Student: The target is a bacterial sugar O-acyltransferase of the NeuD sialic acid O-acetyltransferase family, and the binder is an 88-residue minibinder.

Target sequence: MAERERLLLVGSGGFGRVVSELARETYDCAFVDDGFEVGTVICDIPVAGHISDLEKLYESYHLLVVTIGNNKLRQHIYQQAMEIGYTFPNLISPSAYVSPYSKMGWGCVLLNNSLIQNGATVGNGVLLNPGVEVHHDSSVEDYALIYTNSVVRTYAKVGKRVRIGSNVTVSNEVIVGDDADIQNGETLF

Starting binder: GPRYSPHELEILRDLAAVEDGDDEDDVLLLIYMIFRSPGTPESIADLVRGDDEELDGFLANLSSDDRAEVVRLAREALAEYEASEAAQ

Predicted structure:
């Protein structure tokens, strides 16, 4: 009998709980979170360990997604997990649309109604909140986090570990440098 | 005196042992882990009072001075804990 593959979700904060609703449709999930004792149940999902337990957990889990909102920290945890041997599925909402002519790395989370258009690229470990749009021929590089209803317009480039608040417009052809922190409601020209 | 789980003590000891040459991302992880912990020393918890987003913002803008302050507070908390244990 086929069983669901097991997946670790590193981070059980608010975003991690939202992501767990998507992930549990496909995977048998467990959280990794230092804020809870092992065996604590959050949204019907057990905490299986702390971040320091990732090597020990590898024999039981081979798949992992990091849902922690700090981009440098998320990158660092992915690097540790990669050295151990974990692989990182993309978690894509059924209401998201990903163009077959786009490119996407691993470990991405695309929440409800997110959109990736023709020719766009999305890197590794990227977190896209609901309603985020990545327009044609634009790019979003590794470990970026984009909050609700923000738009990366055509030919724009969003660098690594960029944090973009809600309701932001990154205008066409704008380049957002690595590690930028863009506040809610901004329009970048 | 302060009480810490074995896991929290491990984090505190690692954080207290941080040196200038240590990898910045390893230190960031330790800081995240102690802030996440329910038994976070009060002096450290007072640096960020709030939810996950406030912690994420603090860590995203963490200056070298803030990092050094967290390390210093971890050393103080560990010393207080060890003194309390020796007195029992």
């Amino acid at each position: 009998m086929a069983e669901r593959e097991r997946l670790l979700l590193v981070g059980s904060g608010g975003f991690g709980r939202v992501v767990s609703e998507l992930a549990r449709e496909t995977y048998d999930c467990a959280f990794v979170d230092d804020g809870f004792e092992v065996g604590t149940v959050i949204c019907d999902i057990p905490v299986a360990g702390h971040i320091s337990d990732l090597e020990k957990l590898y024999e039981s889990y081979h798949l992992l997604v990091v849902t922690i909102g700090n981009n440098k920290l998320r990158q660092h945890i992915y690097q540790q997990a990669m050295e151990i041997g974990y692989t990182f599925p993309n978690l894509i909402s059924p209401s998201a649309y990903v163009s077959p002519y786009s490119k996407m790395g691993w470990g991405c989370v695309l929440l409800n109604n997110s959109l990736i258009q023709n020719g766009a690229t999305v890197g590794n470990g990227v977190l896209l909140n609901p309603g985020v749009e990545v327009h044609h021929d634009s790019s979003v590089e590794d470990y970026a986090l984009i909050y609700t209803n923000s738009v990366v317009r055509t030919y724009a480039k969003v660098g690594k570990r960029v944090r973009i608040g809600s309701n932001v417009t990154v205008s066409n052809e704008v380049i957002v440098g690595d590690d930028a922190d863009i506040q809610n409601g901004e329009t970048l020209f | 005196g302060p009480r810490y789980s074995p896991h929290e003590l491990e984090i505190l000891r690692d954080l207290a042992a941080v040196e200038d040459g240590d990898d910045e991302d390893d230190v960031l992880l330790l800081i995240y882990m102690i802030f996440r912990s329910p038994g976070t020393p009060e002096s450290i918890a007072d640096l960020v009072r709030g939810d996950d987003e406030e912690l994420d913002g603090f860590l995203a803008n963490l200056s070298s001075d803030d990092r050094a302050e967290v390390v210093r507070l971890a050393r103080e908390a560990l010393a207080e804990y060890e003194a309390s244990e020796a007195a029992q």

How does this design sit?

Tutor: Every structure and outcome here is a prediction, with no binding measurements behind it. The binder's second helix lays Leu28, Leu29 and Tyr32 on a patch formed by target Ile51, Ile68, Leu73, His76 and Ile77, while its Arg36 makes a salt bridge with target Asp33. Binder His7 hydrogen-bonds to target Asp34 and His50, and a binder loop reaches target Gly13, Gly14 and Gly69.

Student: Call the best design so far the parent. How does a candidate with I11M and D52H compare?

Tutor: Binder Ile11 grazes target Asp34, and binder Asp52 rests on target Gly13 and hydrogen-bonds to the Gly14 backbone. The candidate is inferior by the score. The methionine still only grazes, while the histidine finds no steady partner, so losing the aspartate's contacts may be the cost.

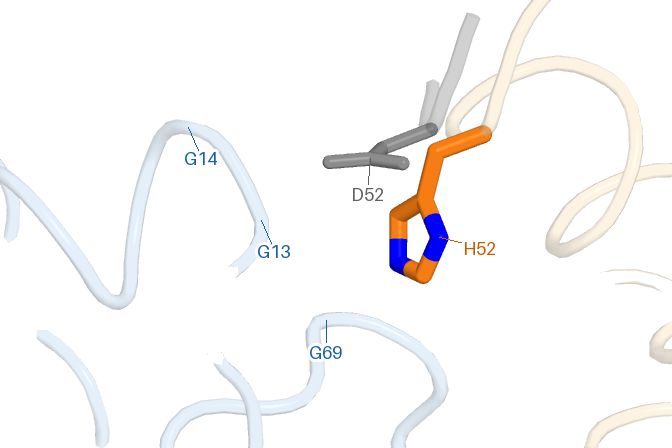
D52H beside target Gly13, Gly14 and Gly69, with the old side chain gray, the new one orange and target residues blue. Throughout, dashed lines are the polar contacts of just the one model drawn; some don't hold up in repeat predictions, and the text doesn't count them.

Student: What about L55V with L59N?

Tutor: In the binder loop, Leu55 has no steady contact and Leu59 just brushes target Asn70. This pair is superior by the score and becomes the parent. Val55 sits against target Gly69, and the Asn59 backbone hydrogen-bonds to target Asn70. Binder Glu54 gains contact with target Tyr147, while binder Asp52 and Asp56 lose contacts. The loop seems to reseat, though neither replacement can take the credit alone.

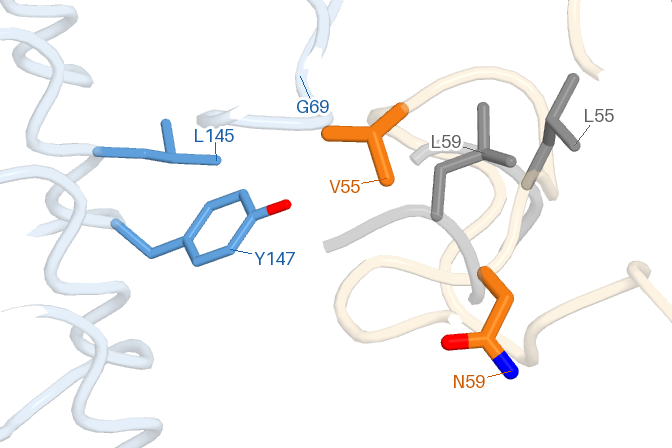
L55V and L59N near target Gly69, Leu145 and Tyr147, with the old binder laid onto the new pose.

Student: And I11L with A86E?

Tutor: Binder Ile11 lightly touches target Asp34, and Ala86, in the binder's fourth helix, has no steady contact. By the score, the result is inferior. Both new residues behave like the old ones, so the contacts leave this unexplained.

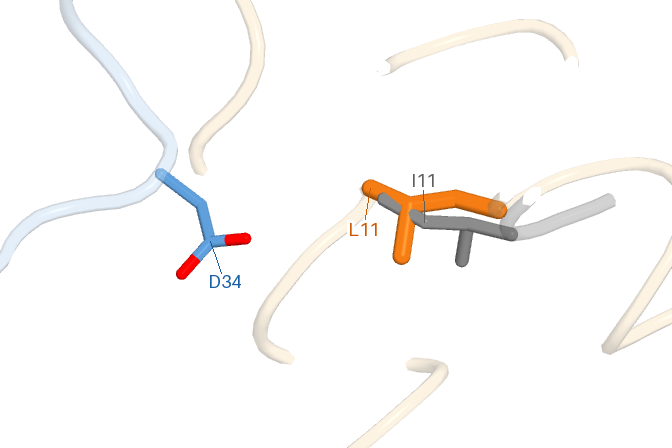
I11L next to target Asp34.

Student: What does L47I do alone?

Tutor: Leu47, in the binder's third helix, makes no lasting target contact. The replacement proves superior by the score and is carried forward. Ile47 makes none either, but binder Val55 now meets target Phe15 and bonds backbone to backbone with target Gly14, while binder Glu54 leaves target Tyr147. Altered packing within the binder may reposition the loop.

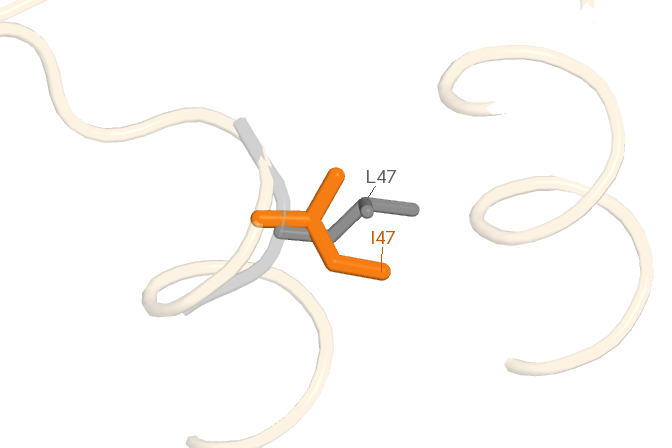
L47I, with no target residue close enough to draw.

Student: Suppose M33V, R36L, E54D and A60I come together.

Tutor: Binder Met33 and Arg36 lie against target Asp34, with the arginine also pairing with target Asp33. Binder Glu54 forms a salt bridge with target Arg163, which binder Ala60 touches. The candidate is far inferior by the score and cannot be placed reliably on the target. Removing one salt bridge and shortening the acid in another could be responsible, but the effects cannot be separated.

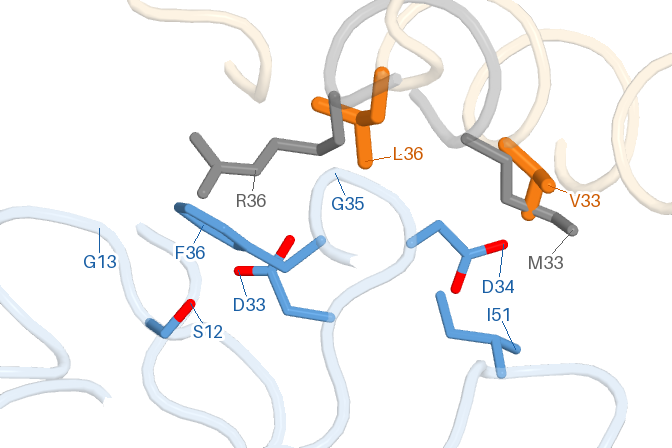
R36L and M33V with target Asp33, Asp34, Gly35 and Ile51.

Student: How about D25N?

Tutor: Binder Asp25 leans on target His76. The score is essentially level, and the parent stays. Asn25 keeps that contact, suggesting the charge matters little here, although binder Val55 loses its backbone bond to target Gly14.

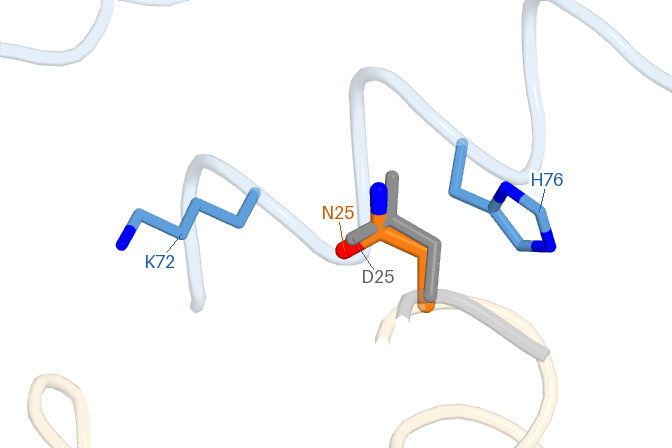
D25N beside target Lys72 and His76.

Student: And D25N combined with H7R, P38V and A86E?

Tutor: Binder His7 hydrogen-bonds to target Asp34 and His50. Binder Asp25 and Pro38 touch target His76 and Gly35 respectively, while Ala86 has no partner. This combination comes out inferior by the score. Arg7 reaches the target's Asp34 backbone and His50, but the pose shifts, the other new residues hold no steady contact, and binder Leu29 leaves target Ile77. That looser seating may explain the drop.

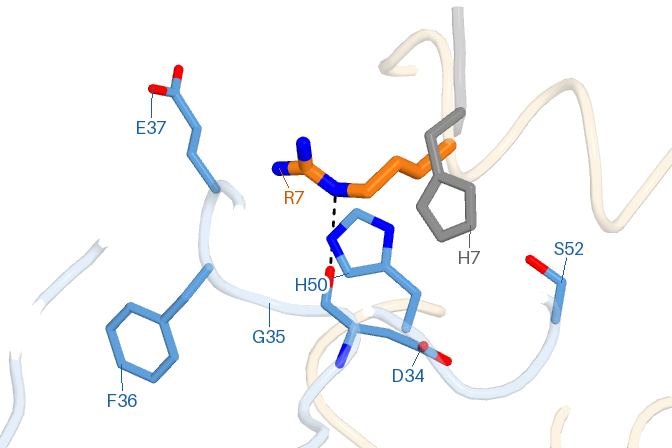
H7R among target Asp34, Gly35, His50 and Ser52.

Student: What happens with S37I?

Tutor: Binder Ser37 skims target Asp34 and Gly35. The candidate roughly ties with the parent and is not kept. Isoleucine skims the same residues, so its extra bulk apparently finds little to cover.

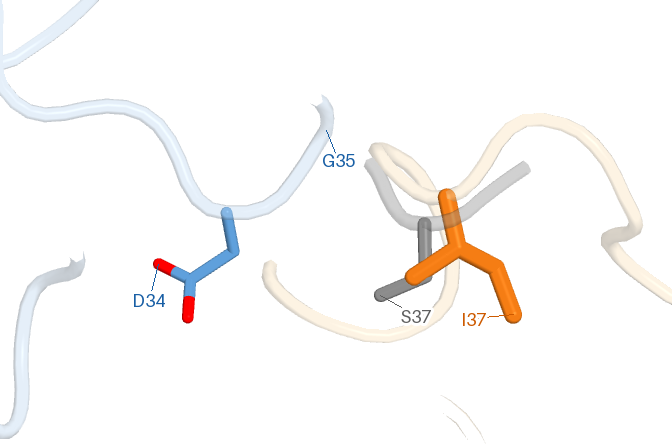
S37I near target Asp34 and Gly35.

Student: And R36E?

Tutor: Binder Arg36 pairs with target Asp33 and rests on Asp34. Reversing the charge is inferior by the score. Glu36 still touches target Asp34 and adds a backbone bond to Gly35, but it puts a negative charge beside Asp33. Repulsion replacing attraction is the likely reason, and binder Val55 also loses its bond to target Gly14.

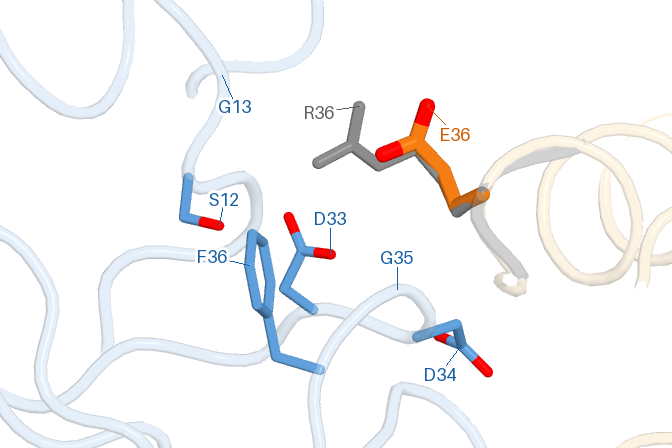
R36E facing target Asp33, Asp34 and Gly35.

Student: What does N61D change?

Tutor: Binder Asn61 hydrogen-bonds to target Asp181. The score marks this candidate inferior. Asp61 has no steady contact, plausibly because an amide that can donate a hydrogen bond has become an acid facing another acid. Despite some gains elsewhere, binder Val55 lets go of target Gly14 and Phe15, and binder Leu28 leaves target Lys72.

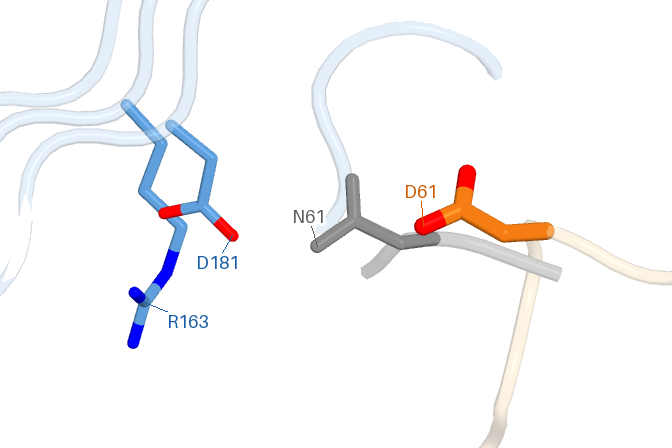
N61D with target Arg163 and Asp181.

Student: How do D25N, M33R, S37I and T40V fare together?

Tutor: Binder Asp25 touches target His76, Met33 lies on target Asp34, Ser37 skims target Asp34 and Gly35, and Thr40 has no steady contact. The set is superior by the score, and all four enter the parent. Arg33 forms a salt bridge with target Asp34, hydrogen-bonds to target Ser52 and lies along target Ile51. Contacts at the other three positions are unchanged, while binder His7 and Ile11 gain contacts with target Asp34. Since D25N and S37I are each neutral alone, arginine complementing the acidic loop is the likeliest explanation, though it is not isolated.

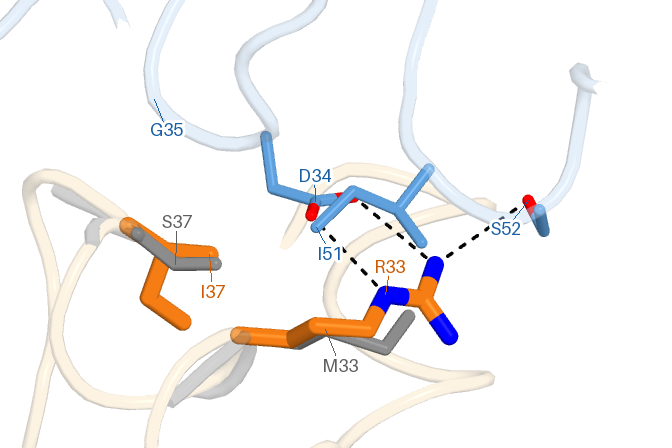
M33R and S37I near target Asp34, Gly35, Ile51 and Ser52.

Student: What about D23T, D26S, L29S and A60T?

Tutor: Binder Asp23 brushes target His76, and binder Asp26 hydrogen-bonds to it. Leu29 nestles among target Ile51, Leu73, His76 and Ile77, while Ala60 touches target Arg163 and bonds through its backbone to target Asn70. By the score, this is inferior by a wide margin. Thr23 loses contact, and the other new residues make only glancing ones. Serine probably leaves the hydrophobic patch underfilled at position 29, though the lost hydrogen bonds may matter too.

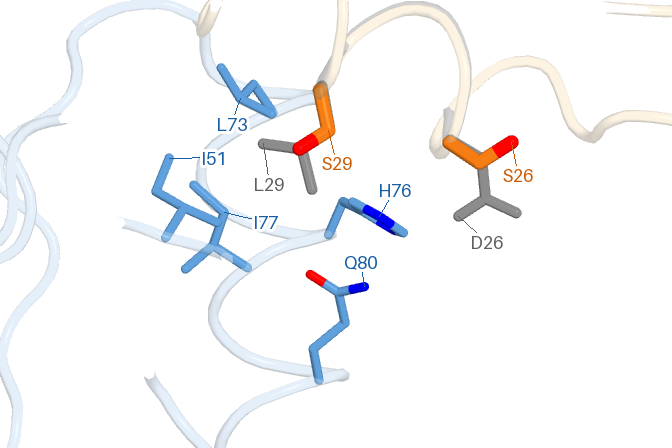
L29S and D26S against target Ile51, Leu73, His76 and Ile77.

Student: And H7Y with E54I?

Tutor: Binder His7 sits on target His50 and bonds to the Asp34 backbone, while binder Glu54 pairs with target Arg163. The pair ranks as inferior by the score. Tyr7 keeps both partners, but Ile54 exchanges the salt bridge for contact with target Tyr147. That may be a poor trade, although binder Ile11, Pro38 and Val55 also lose contacts.

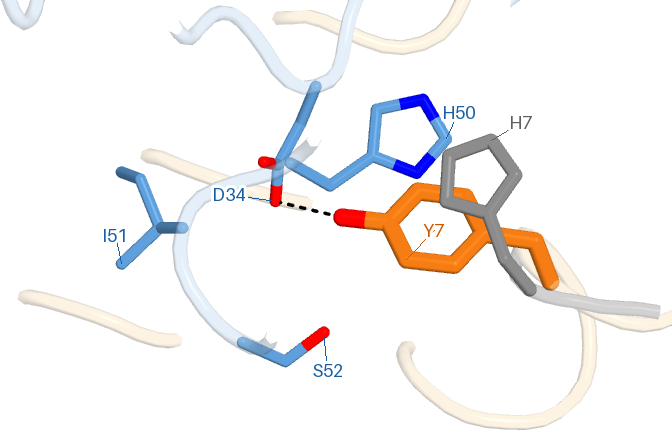
H7Y beside target Asp34 and His50.

Student: How does D56Q fare?

Tutor: Binder Asp56 only grazes target Gly13, Ile68 and Gly69. Glutamine is inferior by the score. It still grazes the first two, but neighboring Val55 loses its backbone bonds to target Gly14 and Phe15 and its packing against Phe15. The aspartate may help shape the binder loop.

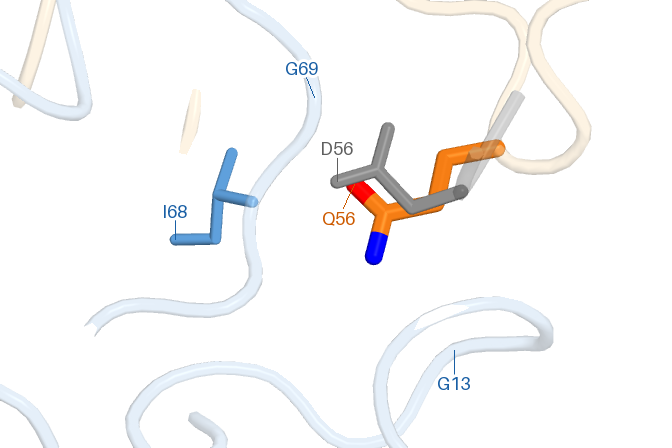
D56Q near target Gly13, Ile68 and Gly69.

Student: What about L28W?

Tutor: Binder Leu28 lies against target Lys72 and Leu73. The score puts this candidate as inferior to the parent. Trp28 merely brushes those residues and target Asn70. Binder Val55 again releases target Gly14 and Phe15, even as its neighbors gain hydrogen bonds. The ring is probably too large to fit without disturbing the loop.

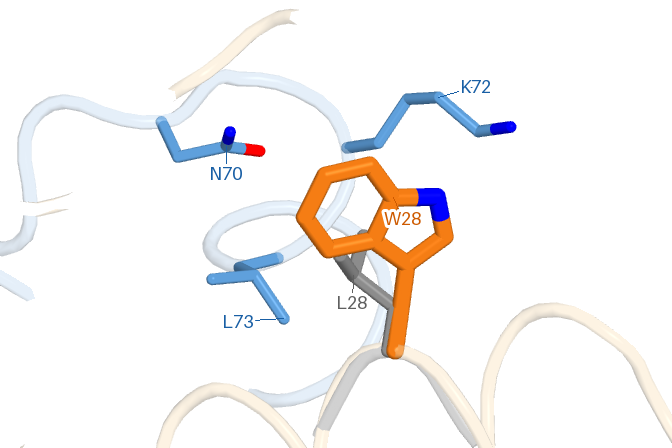
L28W with target Asn70, Lys72 and Leu73.

Student: Take I11K, L28N, V55L and D56W together.

Tutor: Binder Ile11 rests on target Asp34, and Leu28 on target Lys72 and Leu73. Val55 holds target Gly14, Phe15 and Gly69, while Asp56 makes light contacts nearby. This candidate is greatly inferior by the score, and no trustworthy pose emerges. Disturbing the helices and loop at once may be too much, but no single replacement can be blamed.

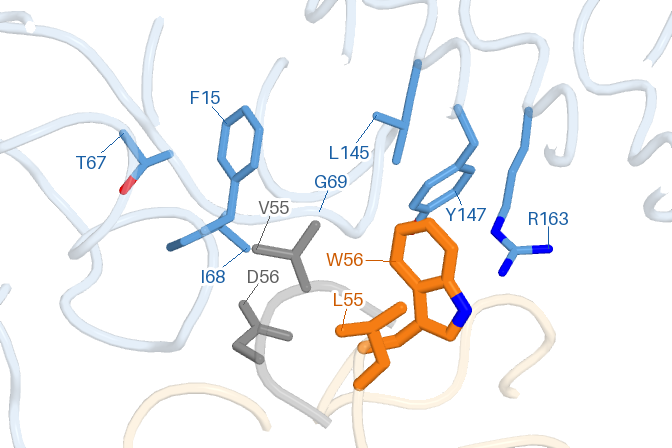
V55L and D56W near target Phe15, Ile68, Gly69 and Tyr147, with the variant laid onto the parent's pose.

Student: And N25D, I37A, V40A and V55N?

Tutor: Binder Asn25 touches target His76, Ile37 skims target Asp34 and Gly35, Val40 has no partner, and Val55 holds target Gly14, Phe15 and Gly69. The outcome is inferior by the score. Among these positions, only 55 changes its contacts: asparagine bonds to the backbone of target Gly69 and Asn70, abandoning Gly14 and Phe15. A polar side chain may draw the loop into a less favorable position.

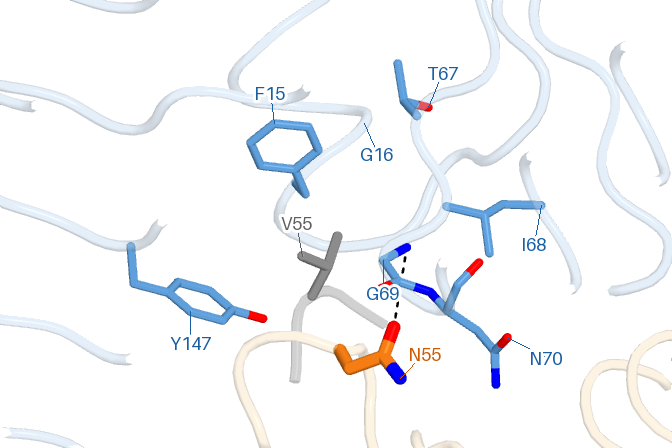
V55N among target Phe15, Gly69 and Asn70.

Student: What does F58S do?

Tutor: Binder Phe58 covers target Asn70 and Leu73. Serine here is inferior by the score. It makes only faint contact with target Asn70, presumably being too small and polar to replace the ring against target Leu73.

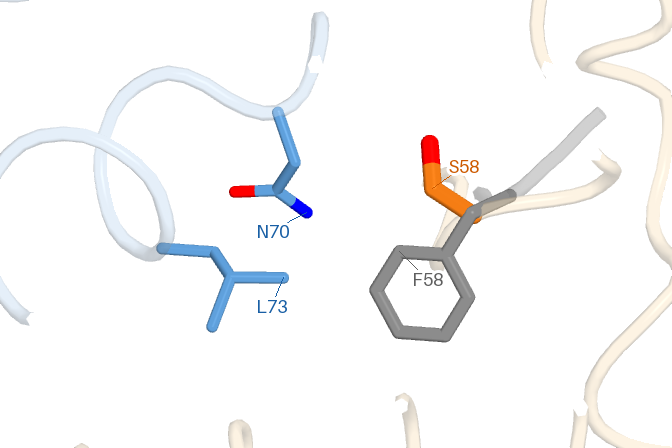
F58S beside target Asn70 and Leu73.

Student: Which design is best overall?

Tutor: The parent carrying D25N, M33R, S37I, T40V, L47I, L55V and L59N. It is far superior to the start by the score, and its interface is predicted with confidence.

Final binder: GPRYSPHELEILRDLAAVEDGDDENDVLLLIYRIFRIPGVPESIADIVRGDDEEVDGFNANLSSDDRAEVVRLAREALAEYEASEAAQ

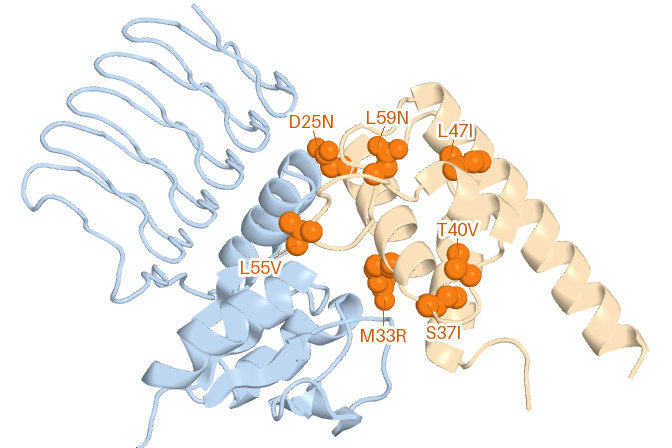
The whole final complex, with the target pale blue, the binder pale orange and side chains that differ from the start as orange spheres.

Student: So what does this target want from a binder?

Tutor: The predictions favor a hydrophobic center, with binder Leu28, Leu29, Tyr32 and Phe58 covering the patch around target Leu73 and Ile51. Around it they favor complementary charges: binder Arg33 and Arg36 facing target Asp34 and Asp33, and binder Asp52 and Glu54 facing target Arg163. Binder His7, Asp26 and Asn61 supply hydrogen bonds to target Asp34, His76 and Asp181 respectively.

They also favor a compact, nonpolar Val55, its backbone bonded to target Gly14 and Phe15, with binder Ile47 and Asp56 apparently helping indirectly. Binder positions 25 and 37 tolerate the single replacements tried. The predictions argue against acids at binder positions 36 and 61, a bulky ring at 28, and a small polar residue at 58 or, less certainly, at 29 or 55.